# Shaping a minibinder for malonate decarboxylase holo-ACP synthase

The binder covers a helical face and a neighbouring strand of malonate decarboxylase holo-ACP synthase from Acinetobacter. This surface mixes hydrophobic patches, polar side chains and exposed backbone.

Target sequence: PEELTHVDLQQFEHLAERLQSISSIMKNFSGCWGYTGSFGFELATGIKTVTQHSDIDLLIRAEQPFAKTQAIELLENFQQAGLNVDIQLQLPQGGLALKEWAGKSGNVLLKRSDGAVLVDNPWT

Starting binder, 92 residues: GFFFQNKDGTYEYSDEDGEYSLTVRLKNVSDDADKYLPMPYSENTLVVAYFDENNKVVAYGKIEISEDDIGKIIERTVDIDGKTVTVEYRLN

In silico complex, binder last:
Amino acid sequence: PEELTHVDLQQFEHLAERLQSISSIMKNFSGCWGYTGSFGFELATGIKTVTQHSDIDLLIRAEQPFAKTQAIELLENFQQAGLNVDIQLQLPQGGLALKEWAGKSGNVLLKRSDGAVLVDNPWT
Amino acid sequence: GFFFQNKDGTYEYSDEDGEYSLTVRLKNVSDDADKYLPMPYSENTLVVAYFDENNKVVAYGKIEISEDDIGKIIERTVDIDGKTVTVEYRLN
């Protein structure tokens, strides 16, 4: 039988353990979420490009309004777990960084196919 | 590419174009379902990791995937940490 190399095993284990920790945090989240970017590419293809120090990109499908308090709580949970993740919300009208939605500003930058726009409520 | 964990317990992996995808469901995992994570390891290999209560890897199962399986629902069994796990997958 074909064996995993020692180096490949170490990198795979570190990735798998980070993904499991993220899943544990997201377990109580009621919406759809997943991985994208270089992590998403490696997970979908099996082509090893990710190191243990690589950033993790998450995508959350937020077709319904997502409370700012929920965004703050998620960011705090990831921070307490020592996980460095970049989180994007996928809304019907475009993309929005979770950190932006959790912020103190009354306006947020909504990334649309026709360009970025500042809005008060990205769901309307 | 994309990787999603669905609420129904399935895992979906797809490329960015959506042209190829892999859907995985684990069966016979009982109360330990949240301790397993299936992951593509290479073009032809799906690995299922099993974790302890501290989210540390304890064991692996390995399943070979073939492009000849496209369009079919395939079941395989694999022994992981002394437990037999049934892995159902569909490659598109």
């Amino acid at each position: 039988p074909e064996e995993l190399t020692h180096v490949d095993l170490q990198q795979f284990e570190h990735l798998a353990e980070r993904l499991q920790s993220i899943s544990s945090i997201m377990k109580n989240f009621s919406g759809c979420w997943g991985y994208t970017g270089s992590f998403g590419f490696e997970l979908a293809t099996g082509i090893k490009t990710v190191t243990q120090h690589s950033d993790i990109d998450l995508l959350i499908r937020a077709e319904q309004p997502f409370a700012k308090t929920q965004a703050i709580e998620l960011l705090e949970n990831f921070q307490q777990a020592g996980l460095n993740v970049d989180i994007q919300l996928q809304l019907p009208q475009g993309g929005l960084a979770l950190k932006e939605w959790a912020g103190k500003s009354g306006n947020v930058l909504l990334k649309r196919s026709d360009g970025a726009v500042l809005v008060d409520n990205p769901w309307t | 590419g994309f990787f999603f964990q669905n609420k129904d317990g399935t895992y979906e992996y797809s490329d960015e174009d959506g042209e190829y995808s892999l859907t995985v469901r684990l069966k016979n995992v009982s109360d330990d379902a949240d301790k397993y994570l299936p992951m593509p390891y290479s073009e032809n290999t799906l690995v299922v990791a099993y974790f302890d209560e501290n989210n540390k890897v304890v064991a692996y199962g390995k399943i070979e995937i073939s492009e000849d399986d496209i369009g079919k629902i395939i079941e395989r069994t694999v022994d992981i940490d002394g437990k037999t796990v049934t892995v159902e997958y569909r490659l598109n």

Every structure and outcome here comes from computer prediction, with nothing measured in an experiment. Each trial edits the baseline, the best design so far, and its edits carry forward only if they improve on it.

## The strand pairing and the helical face

Does the binder with F2W and E43R hold the target more tightly? Seemingly not; its predicted grip stays similar. Binder F2 rests on target T36, whereas the larger tryptophan only grazes Y35. Loop position 43 trades a faint contact with target T45 for one with A44, perhaps too peripheral for its charge to matter.

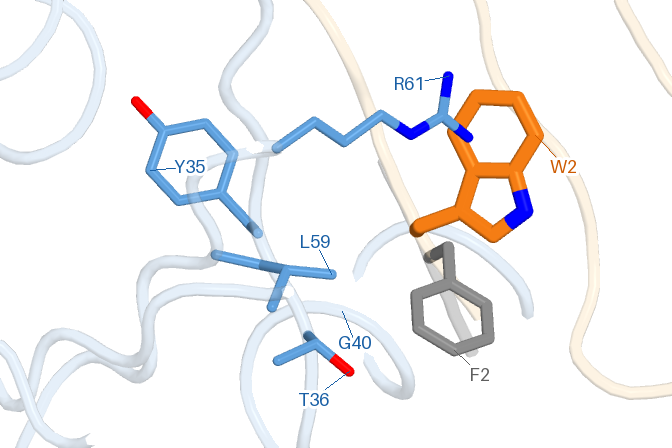
F2W near target Y35, T36 and L59, with the old side chain gray, the new one orange and target residues blue. Each close-up shows one of several predicted models, with close polar atoms joined by dashes; only those that persist from model to model count as bonds in the text.

Is F51L a good or bad idea for binding? A bad idea; predicted binding drops. Binder F51, in the fifth strand, lies across target A16, E17 and Q20. The variant cannot be placed reliably, but leucine plausibly covers this patch less well than a flat ring.

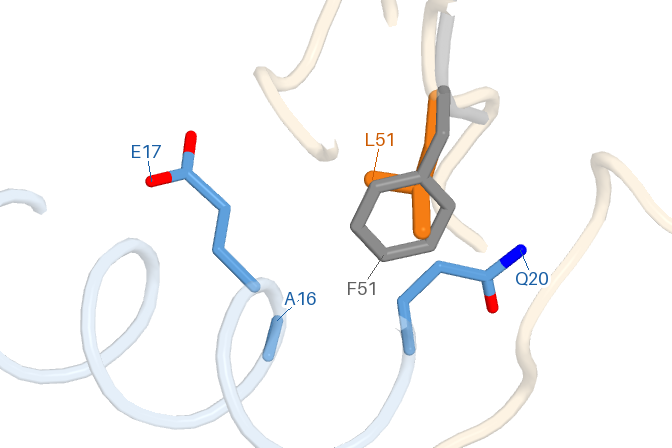
F51L, overlaid on the earlier pose, with target A16, E17 and Q20.

With S14A and L37K, would the binder hold on more firmly? No, less firmly, by prediction. In the baseline, binder S14 skims target A44 and L37 sits against L19. The variant's placement is uncertain. Putting a charge at a hydrophobic contact may be the cost, though neither edit is tested alone.

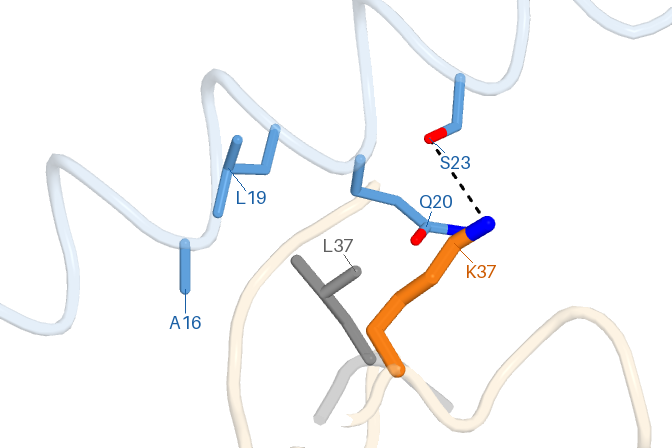
L37K beside target A16, L19, Q20 and S23.

What's the binding verdict on G1S with Q5H? Favorable: predicted binding is stronger, and both edits join the baseline. Where glycine makes only light contact, binder S1 forms a backbone hydrogen bond to target T36 and meets G40 and F41. Position 5 exchanges a hydrogen bond to target S23 for packing and backbone pairing with W33, which may secure the binder's first strand.

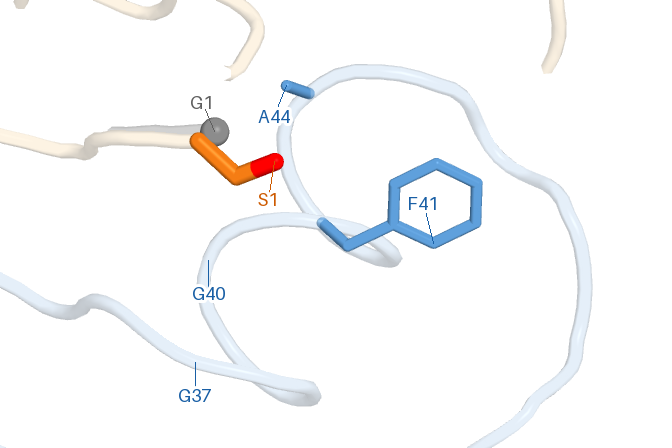
G1S beside target G37, G40, F41 and A44.

## The target's N-terminal region

Is the Y60Q variant a stronger binder? No, it is predicted to be far weaker. Binder Y60, in the sixth strand, lies against target L9 and E13 and hydrogen-bonds to E13. Glutamine can also form hydrogen bonds, so the missing ring is a likely cause, although no dependable pose confirms this.

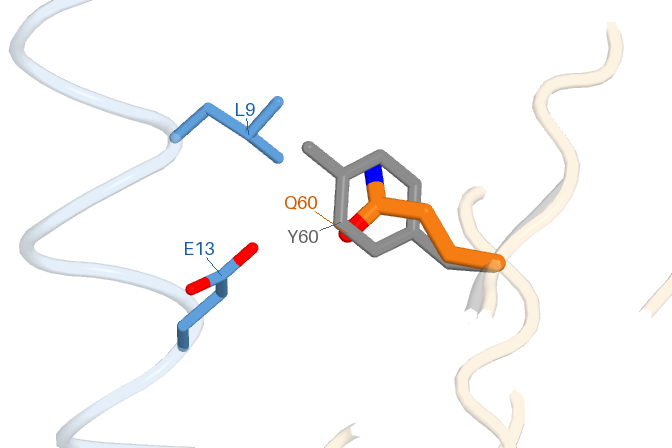
Y60Q, overlaid on the earlier pose, with target L9 and E13.

Does the variant with E43L and K62L hold on more tightly? Seemingly not; its modelled grip is much the same. Binder position 43 still just brushes target T45. L62 reaches target E2, where the baseline's lysine has no consistent partner, but leucine probably gains little against a charged loop residue.

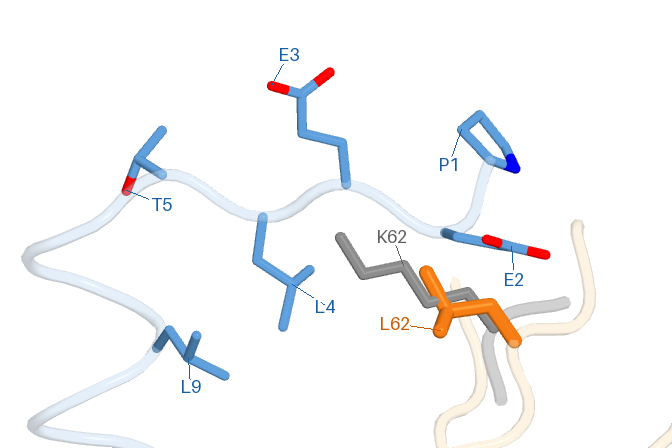
K62L near target P1, E2, E3 and L4.

How about V57L: good idea or bad? Good idea; predicted affinity rises, and L57 enters the baseline. This binder loop position keeps its contacts with target E13 and E17, including a backbone hydrogen bond to E17. The longer side chain also reaches target F12, a hydrophobic match that may explain the gain.

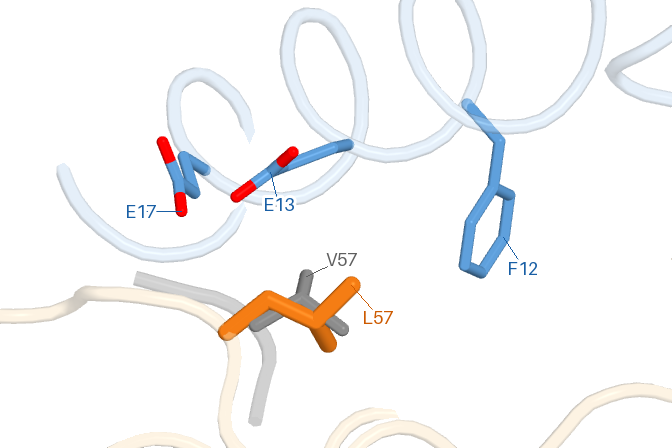
V57L beside target F12, E13 and E17.

Would L57A give a firmer hold? No, the computed hold is far weaker, and the binder has no clear placement. Alanine is presumably too short to cover target F12, E13 and E17 as leucine does. The predicted order follows size: leucine, then valine, then alanine.

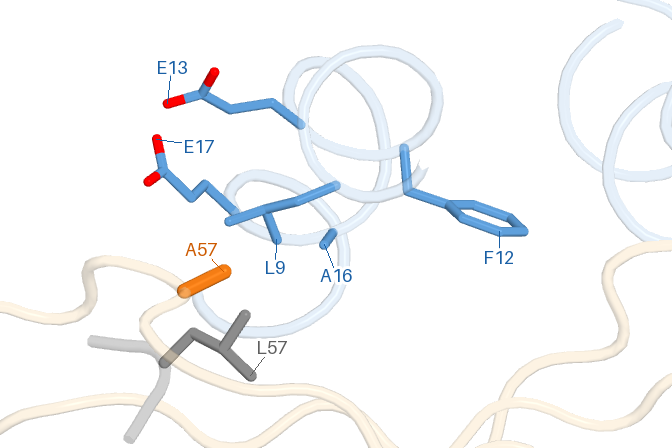
L57A among target F12, E13, A16 and E17.

## Around target W33, Q20 and T36

What's the verdict on H5Q? Unfavorable: predicted binding weakens. The restored glutamine still contacts target W33 but loses the backbone pairing with it. Because binder S1 stays in place, this reversal suggests that histidine contributes to the earlier joint gain.

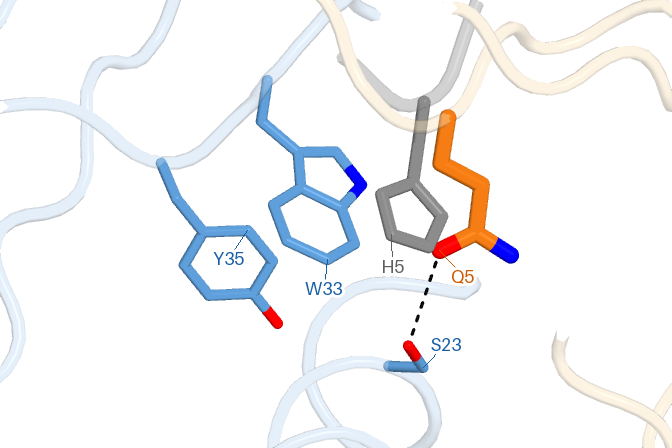
H5Q beside target S23, W33 and Y35.

Is the variant with H5L and N55L a stronger binder? No, it is modelled as far weaker. In the baseline, binder H5 pairs with target W33, while loop residue N55 contacts target Q20 and hydrogen-bonds to S24. Leucine side chains offer no hydrogen bonds, but without a trustworthy pose the cause stays open.

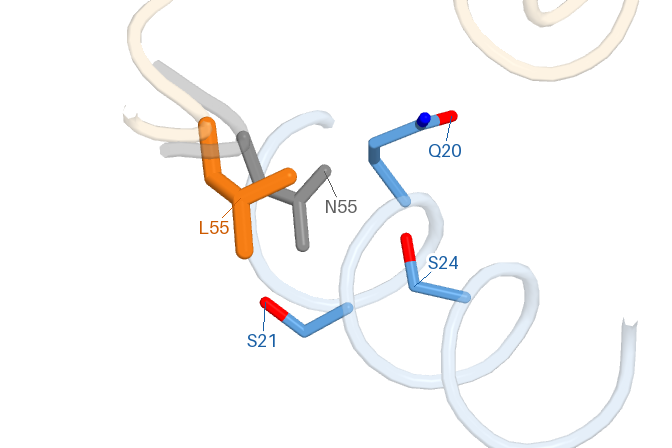
N55L, overlaid on the earlier pose, with target Q20, S21 and S24.

Do L37H and K56G tighten the hold? Seemingly not; the predicted grip loosens sharply, leaving the pose uncertain. Binder L37 leans on target L19, and K56 only grazes E17. A more polar residue at 37 may again suit L19 poorly, and glycine may slacken the loop; the two effects cannot be separated.

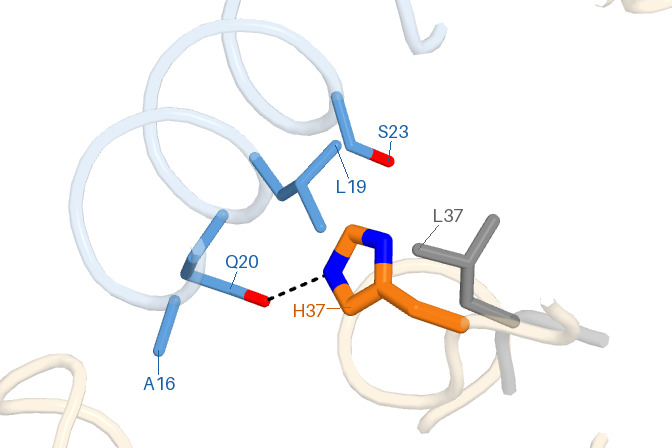
L37H beside target A16, L19, Q20 and S23.

Are S1Q and N6L a good or bad idea? A bad one; computed binding drops steeply. Binder S1 now only brushes target Y35, T36 and G37, and N6 skims C32; of these, just a faint T36 contact survives. Losses elsewhere may matter more: binder D34, Y41 and L57 give up, respectively, a salt bridge to target K27 and packing against I47 and E17.

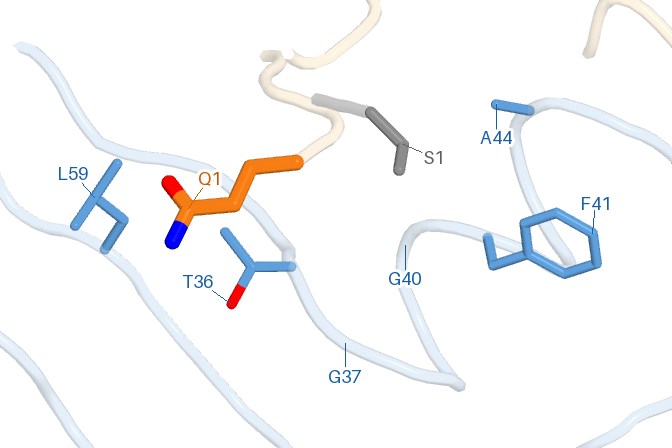
S1Q near target T36, G37, G40 and F41.

With S1V alone, would the binder hold more firmly? No, it is expected to hold less firmly. Of serine's light contacts, valine keeps only target T36, and binder Y41 stops packing against target I47 and K48. Extra bulk at the chain's tip may shift how the binder sits.

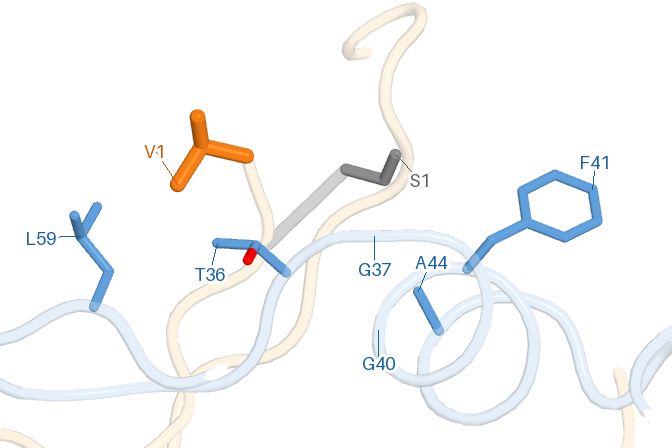
S1V near target T36, G37, G40 and F41.

## From target I47 across to the paired strands

What's the binding verdict on P40Y? Unfavorable: predicted binding is much weaker. Binder P40, in the fourth strand, shares a backbone hydrogen bond with target I47. The variant has no reliable pose; proline may set a local shape that bulky tyrosine cannot maintain.

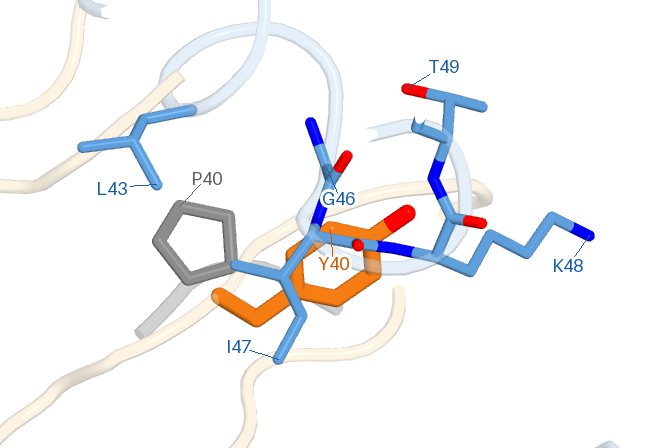
P40Y, overlaid on the earlier pose, with target L43, I47 and K48.

Is the D34Y variant a stronger binder? No, it is predicted to be weaker. This binder loop position keeps its backbone hydrogen bond to target Q20 but loses the salt bridge to K27. The missing negative charge is the likely reason.

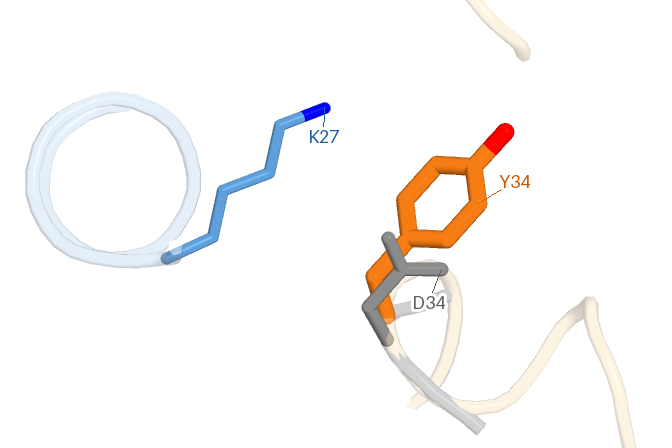
D34Y beside target K27.

Does H5L by itself hold the target more tightly? Seemingly not; the modelled grip loosens. Leucine hardly reaches target W33, and histidine's backbone pairing disappears, as it does with glutamine. The drop is smaller than with H5L and N55L together, suggesting that N55L adds harm in that pair.

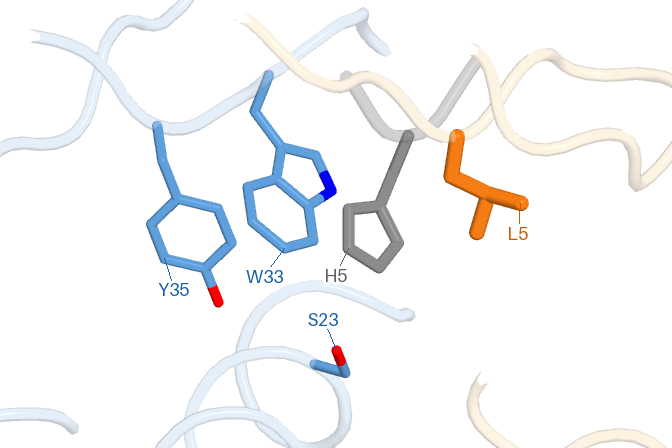
H5L beside target S23, W33 and Y35.

And L26F: good or bad for binding? Bad; predicted binding falls. Neither residue at this third-strand position contacts the target consistently, so direct contacts do not explain the result. Binder Y41 loses its packing against target K48, and K62 its hydrogen bond to E2, hinting at an indirect shift.

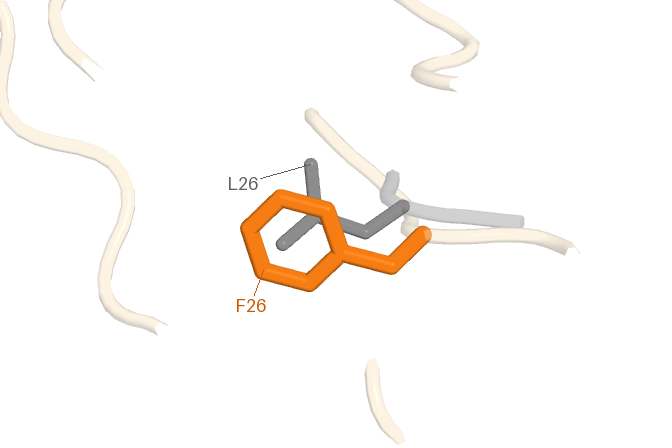
L26F, with no target residue close enough to draw.

Would S1G with F4M give a firmer hold? Yes, firmer by prediction, and both edits are kept. Binder M4 retains phenylalanine's contacts with target W33 and G34, gives up L59 and R61, and gains C32. G1, like serine, touches lightly, while binder Y13 gains target A44. Flexible methionine may fit the strand better, but neither edit is isolated.

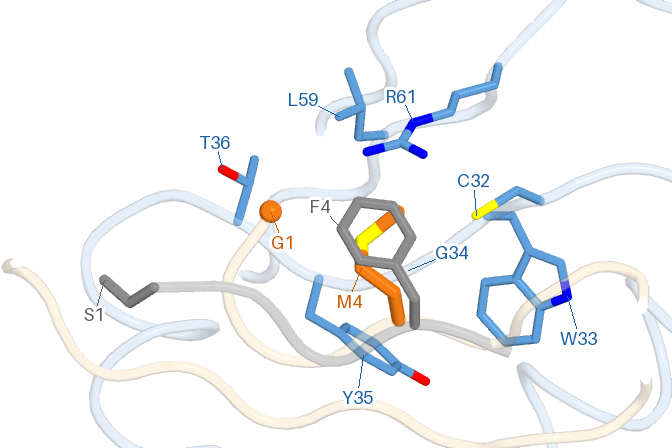
F4M and S1G near target C32, W33, G34, Y35 and T36.

## The whole interface

The best design carries F4M, Q5H and V57L, with position 1 back to glycine. Its interface is confidently modelled, and its predicted binding is far better than that of the starting binder.

Final sequence: GFFMHNKDGTYEYSDEDGEYSLTVRLKNVSDDADKYLPMPYSENTLVVAYFDENNKLVAYGKIEISEDDIGKIIERTVDIDGKTVTVEYRLN

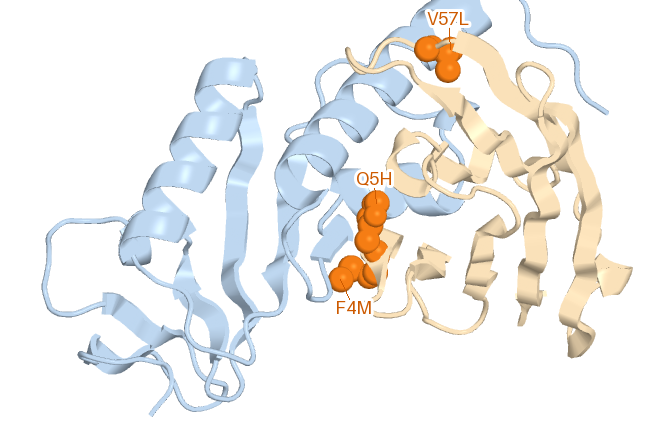
The final complex, with the target pale blue, the binder pale orange and the side chains from F4M, Q5H and V57L as orange spheres.

The predictions favor a binder whose first strand pairs with the backbone of target W33 and Y35. Histidine suits position 5 better than glutamine or leucine, and methionine at 4 does well alongside glycine at 1. On the helical face, they favor aromatic rings at binder 51 and 60, leucine at 57 reaching target F12, and probably a hydrophobic residue at 37 against target L19. They also favor keeping proline at 40 beside target I47, aspartate at 34 and, less certainly, asparagine at 55.

The edits to avoid, by these predictions, are those that shrink the side chains covering the helical face, enlarge position 1 beyond serine, or put phenylalanine at 26. The edits tried at 2, 43 and 62, all made in pairs, bring no predicted gain.